The target is an oxidoreductase molybdopterin-binding domain-containing protein from Mycobacteriaceae. Its binding site combines a stretch of strand, helical segments and neighbouring loops.

Target sequence: MRYSAAHASAVLLFSVGLAAGGGCAGHHNDYLVVRQDSRTLTSFTLRQLQDLPQVEIVTPQSRGAVRQKGPTVHSILDAAGAIDVRSVRIEGRDPAQTFVAAELTDELILNVTKRKTLKLVGTKLDVGRWVRDVTSLVVNP

We start from this nanobody: QGQLVESGGGLVQPGGSLRLSCADAGDLFDFGLLAWYRQAPGKERELVARINNLGITEYADFVKGRFTISRDNAKSTLYLQMNSLKPEDTAMYYCARNQYDRSRGEYVWYWGQGTRVTVSA

Computed backbone of the complex, before any changes:
């Protein structure tokens, strides 16, 4: 079956602004970009992420906050309208980490830090797989 | 386990209008993708329209301009306003959602039972 991807381009008109390097927040809804099939499904503002169900997890492996709160990765993908998710690559400041759908549990979240950045953390997730300053999720990379 | 229930189908003349509704009889999870699909006799099920949690919509090429998908999260209801109906729109219309299923560890489609739309003189 062939969809005419009635481009998210109508939604992306505000993000045409070429913000190479992360751009100015607020103009692009660019706290987090979710992509699938080589296109942007949606971008989330911080407010939109905070309006998703928030989950608190305990991370005793953390050197900082032991309790961390934020939306689960799967709830973000659900809200973005991702389909047929088999895996997701989470990209940010640290090396990108890829999770298969079975790993997208209620204990894998994007924590909104006090500095208003996004951090991938998980209850039993090895710290080496945490990702600071997350900027994008890529579905089925 | 929520169950999607469609309503609003019926017999209508060409050029007429119908408004389809879809309610989740159980626990509608407001954060998933919602969609309308249709299936005419002898044909495969096809996308009509979909809408994500942020209100971003997508329509199949054949329905642009005639149909409008919307959602009311407070009422846990999905709508399809269908205008300028043609005989080709005759089909069973299904409400659907795609969502992470915690118990399976995978993304799953949930379907309603369908509501019939017949467009004929």

Positions are numbered sequentially along each chain, without an antibody numbering scheme. Every verdict on binding, like every structure, was computed rather than measured. Each candidate was made from the best design so far, which we will call the template.

## Candidate 1

We begin in CDR2, with L to Q at position 54. The leucine rested against target T42, F44 and Q48. For binding to the target, the mutation was predicted to be harmful. Glutamine kept the F44 contact and hydrogen-bonded to T42 and Q48 in a shifted pose, but those bonds apparently could not replace leucine's nonpolar packing.

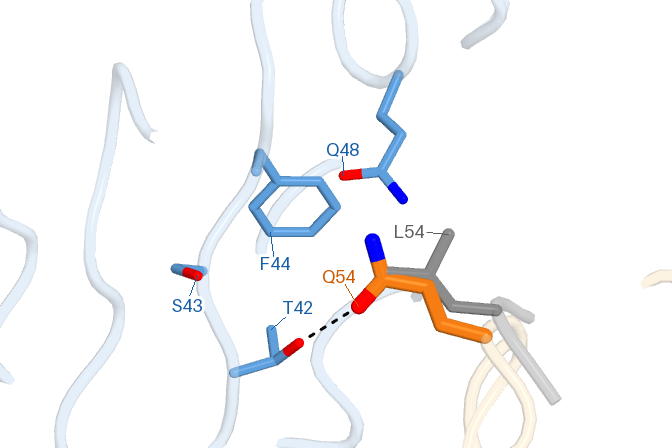
L to Q at position 54, with the old side chain gray, the new one orange, and target T42, F44 and Q48 blue. These views use one predicted model apiece and draw its polar contacts as dashes; a bond that most other predictions lack is treated as absent in the text.

## Candidate 2

Next came G to S at position 32, where the CDR1 glycine grazed target D78. Versus the template, this candidate was predicted to bind about equally well, and it was not kept. Although the pose moved, serine also only grazed D78.

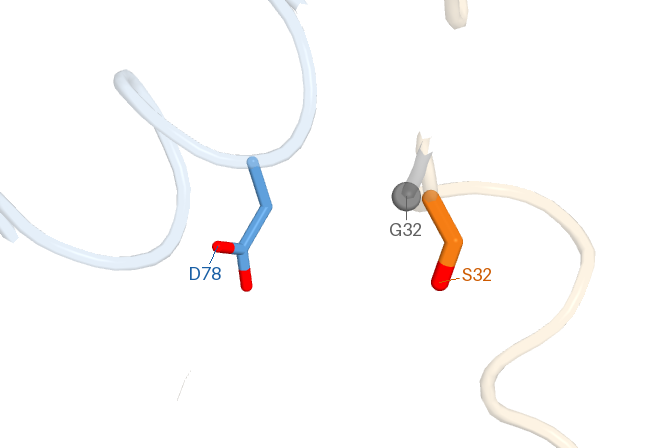
G to S at position 32 near target D78, with the old binder overlaid on the new pose.

## Candidate 3

This candidate paired E to M at position 58 with Y to F at position 100. The glutamate brushed target R39, while the tyrosine lay against H74 and L104 and hydrogen-bonded to D78 and the backbone of A101 and L104. The pair was expected to leave the nanobody far less able to bind. No reliable pose emerged. Losing the tyrosine hydroxyl is a plausible cause, but neither mutation was tested alone.

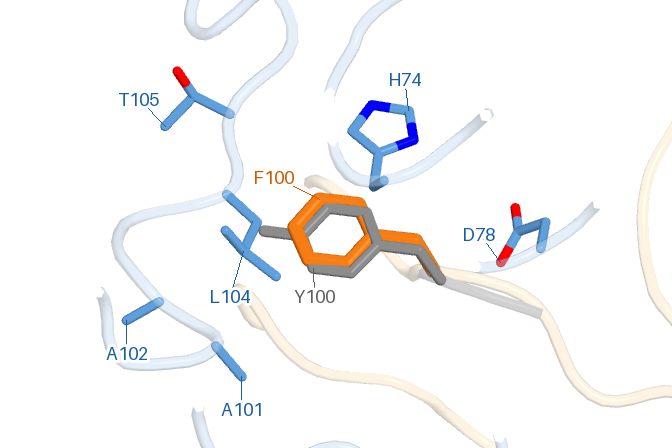
Y to F at position 100, with target H74, D78, A101 and L104.

## Candidate 4

Now consider L to I at position 33, where leucine sat against target G81. In the prediction, this made binding far weaker. The binder could not be placed with confidence, so we can only guess that isoleucine, branching nearer the backbone, fitted poorly there.

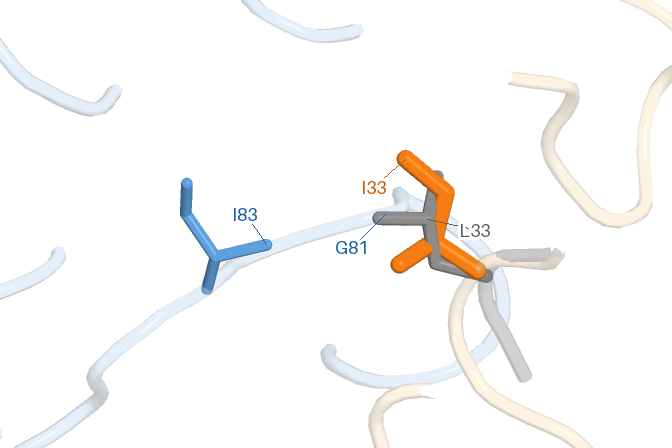
L to I at position 33, overlaid on the earlier pose beside target G81 and I83.

## Candidate 5

With N to A at position 53, we turn to an asparagine that contacted target A79 and shared a backbone hydrogen bond with it. For binding, the mutation was predicted to be beneficial, and this became the template. Alanine kept both interactions in a shifted pose, so the contacts do not explain the gain.

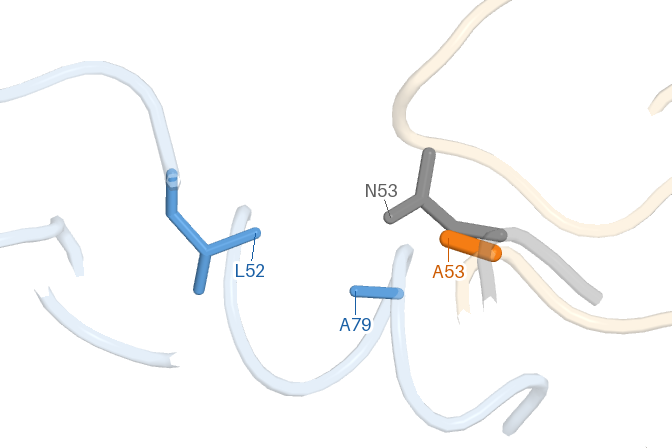
N to A at position 53, with target L52 and A79.

## Candidate 6

Next door came N to M at position 52. This asparagine nestled against target A80 and hydrogen-bonded to its backbone. Versus the template, the candidate was modelled as binding far worse. Methionine kept the packing but lost the bond, and new hydrogen bonds from binder N98 and W109 to target D84 seemingly could not compensate.

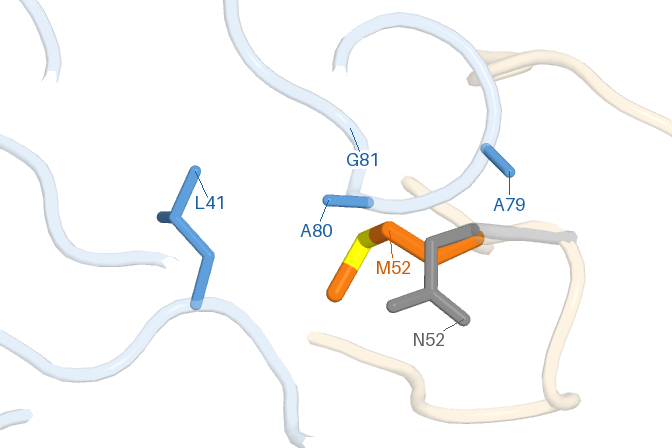
N to M at position 52 near target A80, with the old binder overlaid on the new pose.

## Candidate 7

N to L at position 52 replaced the same partner of target A80. This variant was expected to leave the binder much less able to bind. Leucine still contacted A80 without bonding to it, and binder A53 lost its backbone bond to target A79. Leucine is roughly asparagine's size, which points to the missing amide.

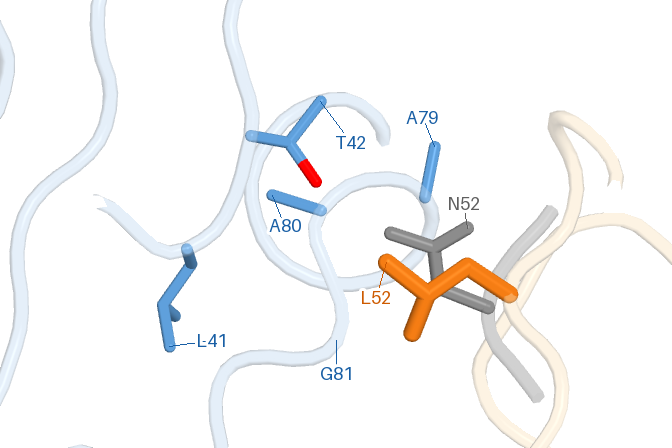
N to L at position 52, with target A79, A80 and G81.

## Candidate 8

Two CDR1 mutations followed, F to T at position 31 and L to D at position 33. The phenylalanine had covered target L52 and P53, and the leucine G81. Together they made predicted binding much weaker. There was no trustworthy pose. Both swaps removed nonpolar surface, a likely cost, though we cannot divide the blame.

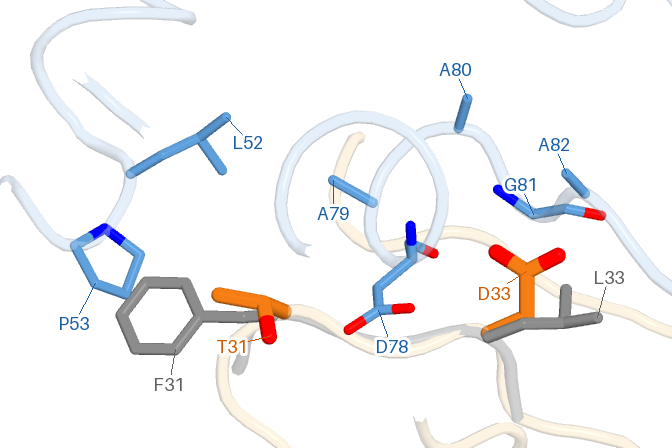
F to T at position 31 and L to D at position 33, overlaid on the earlier pose beside target L52, P53 and G81.

## Candidate 9

N to S at position 52 shortened the side chain that bonded to the backbone of target A80. For binding, this was computed to be very harmful. Serine only skimmed A79, A80 and G81, the pose moved, and binder Y100 lost its bond to target D78. Though polar, serine was probably too short to stand in for asparagine.

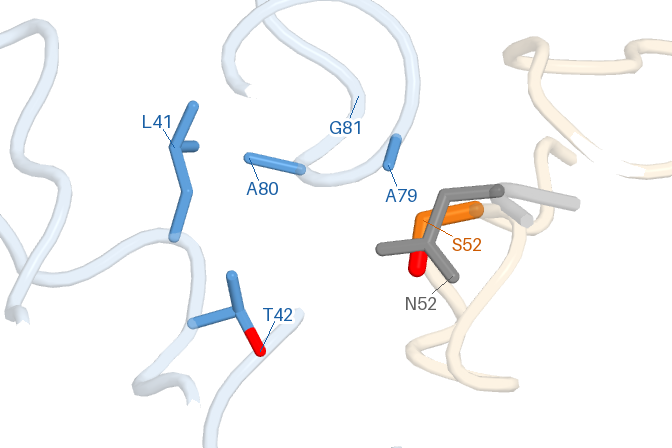
N to S at position 52, with target A79, A80 and G81.

## Candidate 10

L to P at position 54 takes us back to the leucine on target T42, F44 and Q48. Compared with the template, it was predicted to bind worse. Proline made only glancing contact with T42, F44 and A79, suggesting that its compact ring could not cover the patch.

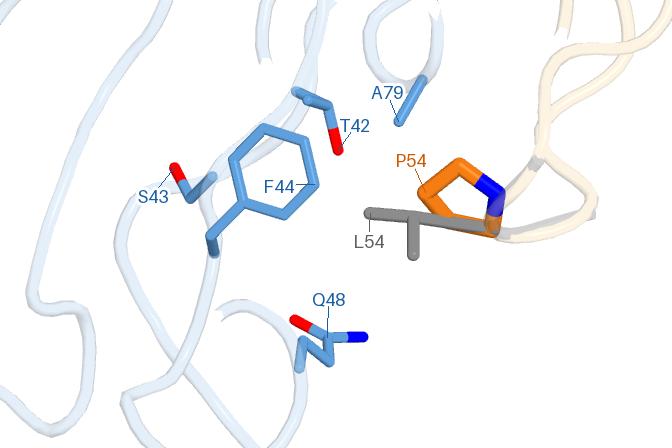
L to P at position 54, with target T42, F44, Q48 and A79.

## Candidate 11

Facing that same patch came L to N at position 54. The variant was expected to leave the nanobody less able to bind. In an altered pose, asparagine hydrogen-bonded to target T42 and the backbone of S43. As with glutamine, polar bonds seemed a poor trade for packing.

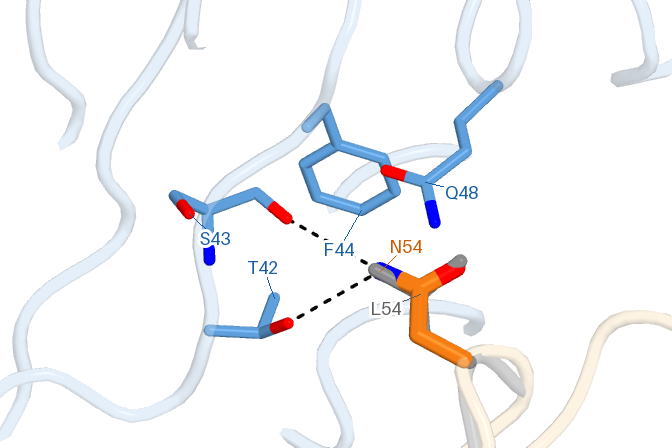
L to N at position 54 near target T42 and S43, with the old binder overlaid on the new pose.

## Candidate 12

Here L to R at position 54 came with G to D at position 105. The leucine met target T42, F44 and Q48, and the CDR3 glycine shared a backbone bond with A102. The combination made computed binding far weaker. No dependable pose was found. Charge on the leucine's patch or lost glycine flexibility could each be responsible.

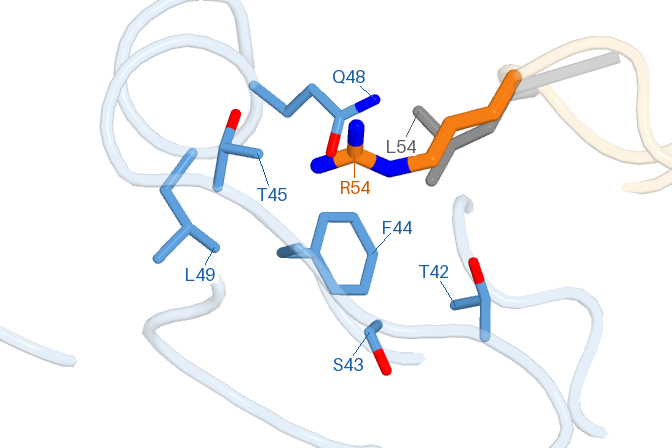
L to R at position 54, overlaid on the earlier pose beside target T42, F44 and Q48.

## Candidate 13

G to Y at position 32 put a ring where glycine had scarcely reached target D78. For binding to the target, this was predicted to be beneficial, and it joined A53 in the template. Tyrosine lay against D78, probably supplying contact surface that neither glycine nor serine could.

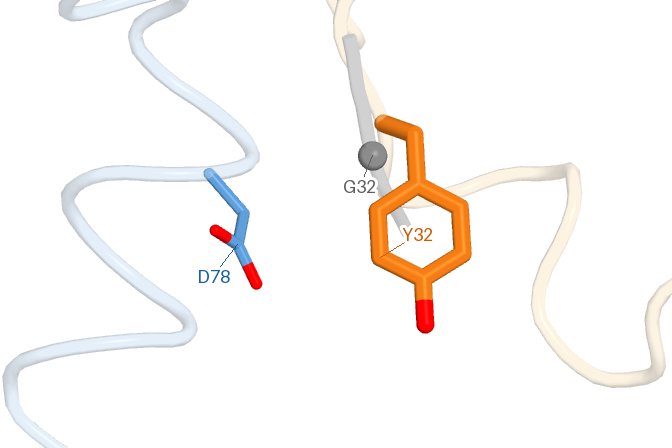
G to Y at position 32, with target D78.

## Candidate 14

F to Y at position 31 added a hydroxyl to the ring resting on target L52 and P53. Versus the template, it was modelled as binding about equally well, so phenylalanine stayed. Tyrosine met the same residues, suggesting that the ring did the work.

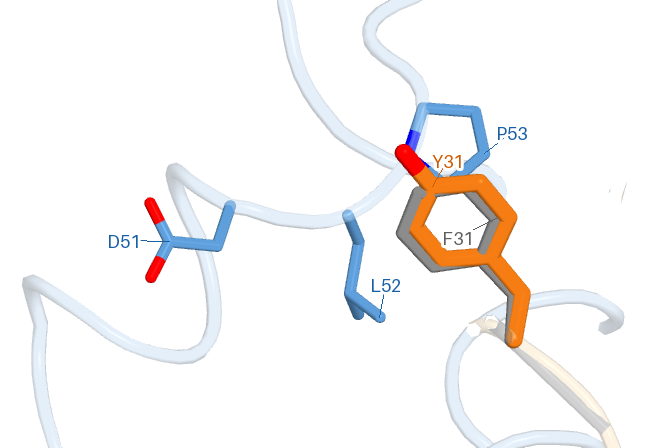
F to Y at position 31, with target D51, L52 and P53.

## Candidate 15

Then came L to S at position 54, again replacing the leucine on target T42, F44 and Q48. This was expected to leave the binder far less able to bind. Serine just brushed T42 and the pose shifted, costing binder N52, A53 and Y100 interactions with target A80, A79 and D78, respectively. Leucine may therefore help seat the wider interface.

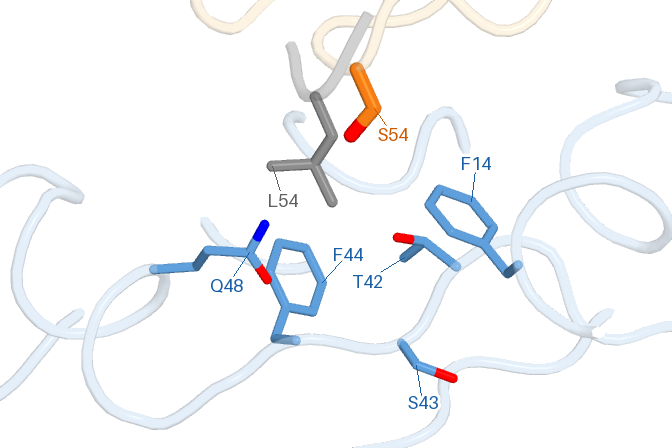
L to S at position 54, with target T42, F44 and Q48.

## Candidate 16

In CDR3, N to W at position 98 enlarged a residue that lightly touched target A82 and I83. The mutation made predicted binding much weaker. Tryptophan leaned on I83 and bonded to the backbone of A82, so its contacts do not explain the loss. The pose also moved, perhaps to accommodate its bulk.

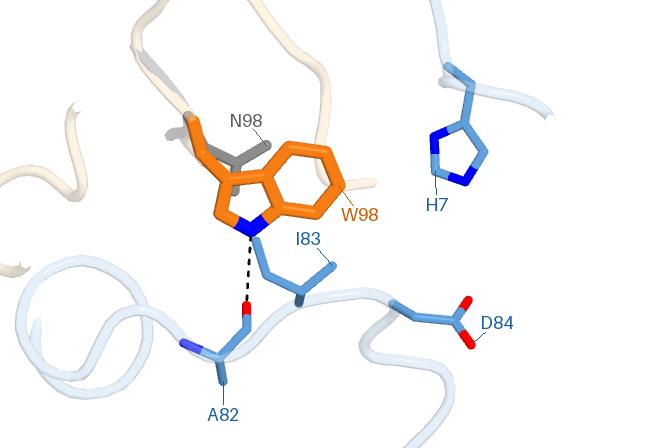
N to W at position 98 near target A82 and I83, with the old binder overlaid on the new pose.

## Candidate 17

This candidate combined D to R at position 30 with Q to S at position 99. The aspartate had no consistent target contact, and the glutamine grazed D78. For binding, the pair was predicted to be beneficial, and both entered the template. Arginine only brushed target D51, and serine D78. Elsewhere, binder L33 gained a backbone bond to D78, binder R50 bonded to the backbone of G81, and binder N98 settled against I83. Better charge matching or subtle loop adjustment might explain the gain, but neither mutation can be credited alone.

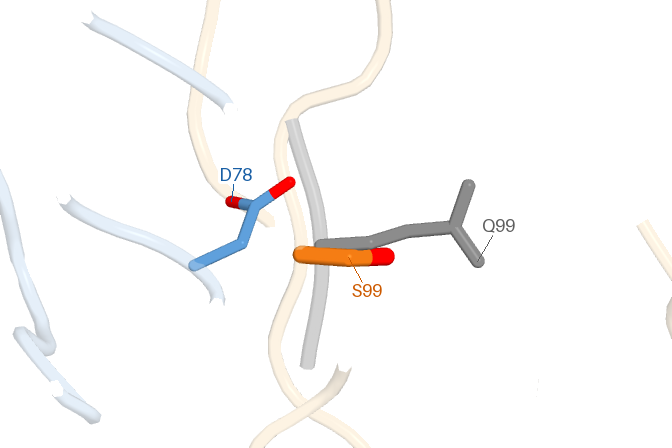
Q to S at position 99, with target D78.

## Candidate 18

F to Y at position 31 returned on this template, where phenylalanine still covered target L52 and P53. Versus the template, it was predicted to bind about as well, and it was not carried forward. The ring's contacts were unchanged, and the hydroxyl again seemed to add little.

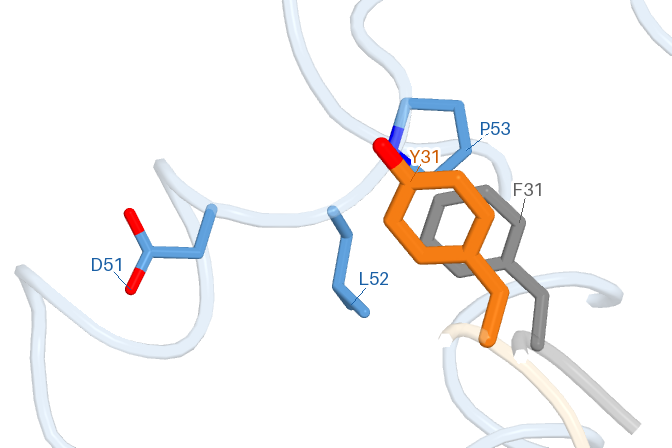
F to Y at position 31, beside target D51, L52 and P53.

## What the predictions favor

The best design was candidate 17, predicted to bind far better than the start, with a confidently modelled interface. It carried D to R at position 30, G to Y at position 32, N to A at position 53 and Q to S at position 99.

Its sequence: QGQLVESGGGLVQPGGSLRLSCADAGDLFRFYLLAWYRQAPGKERELVARINALGITEYADFVKGRFTISRDNAKSTLYLQMNSLKPEDTAMYYCARNSYDRSRGEYVWYWGQGTRVTVSA

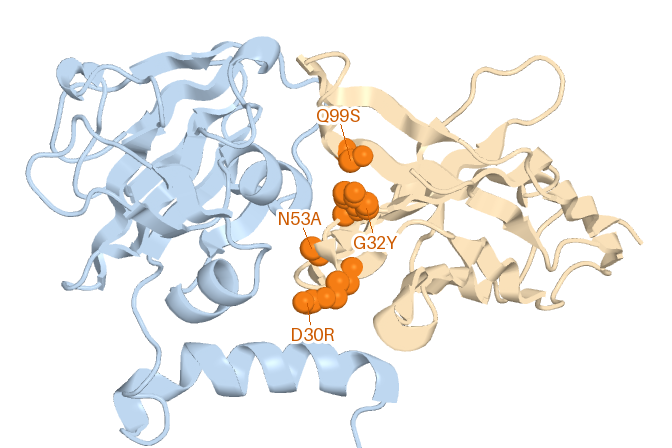
The final complex, with the target pale blue, the binder pale orange and side chains that differ from the start as orange spheres.

So what does this target want? In CDR1, the predictions favor an aromatic ring, F or Y, at position 31 against target L52 and P53, followed by tyrosine at 32 and leucine at 33. Binder R30 is supported only together with S99.

In CDR2, they favor asparagine at 52 to bond with the backbone of target A80, alanine at 53 against A79, and nonpolar leucine at 54 across T42, F44 and Q48.

In CDR3, they favor keeping binder Y100 by target H74 and L104. Binder G105 bonded to target A102, R102 formed a salt bridge with target D106, and Y107 bonded to target H74 and D78, although none of these binder positions was tested alone.

The predictions argue against losing the amide at 52, polar residues or proline at 54, isoleucine at 33 and tryptophan at 98. Above all, they favor preserving a close fit, since new hydrogen bonds repeatedly failed to make up for disturbing it.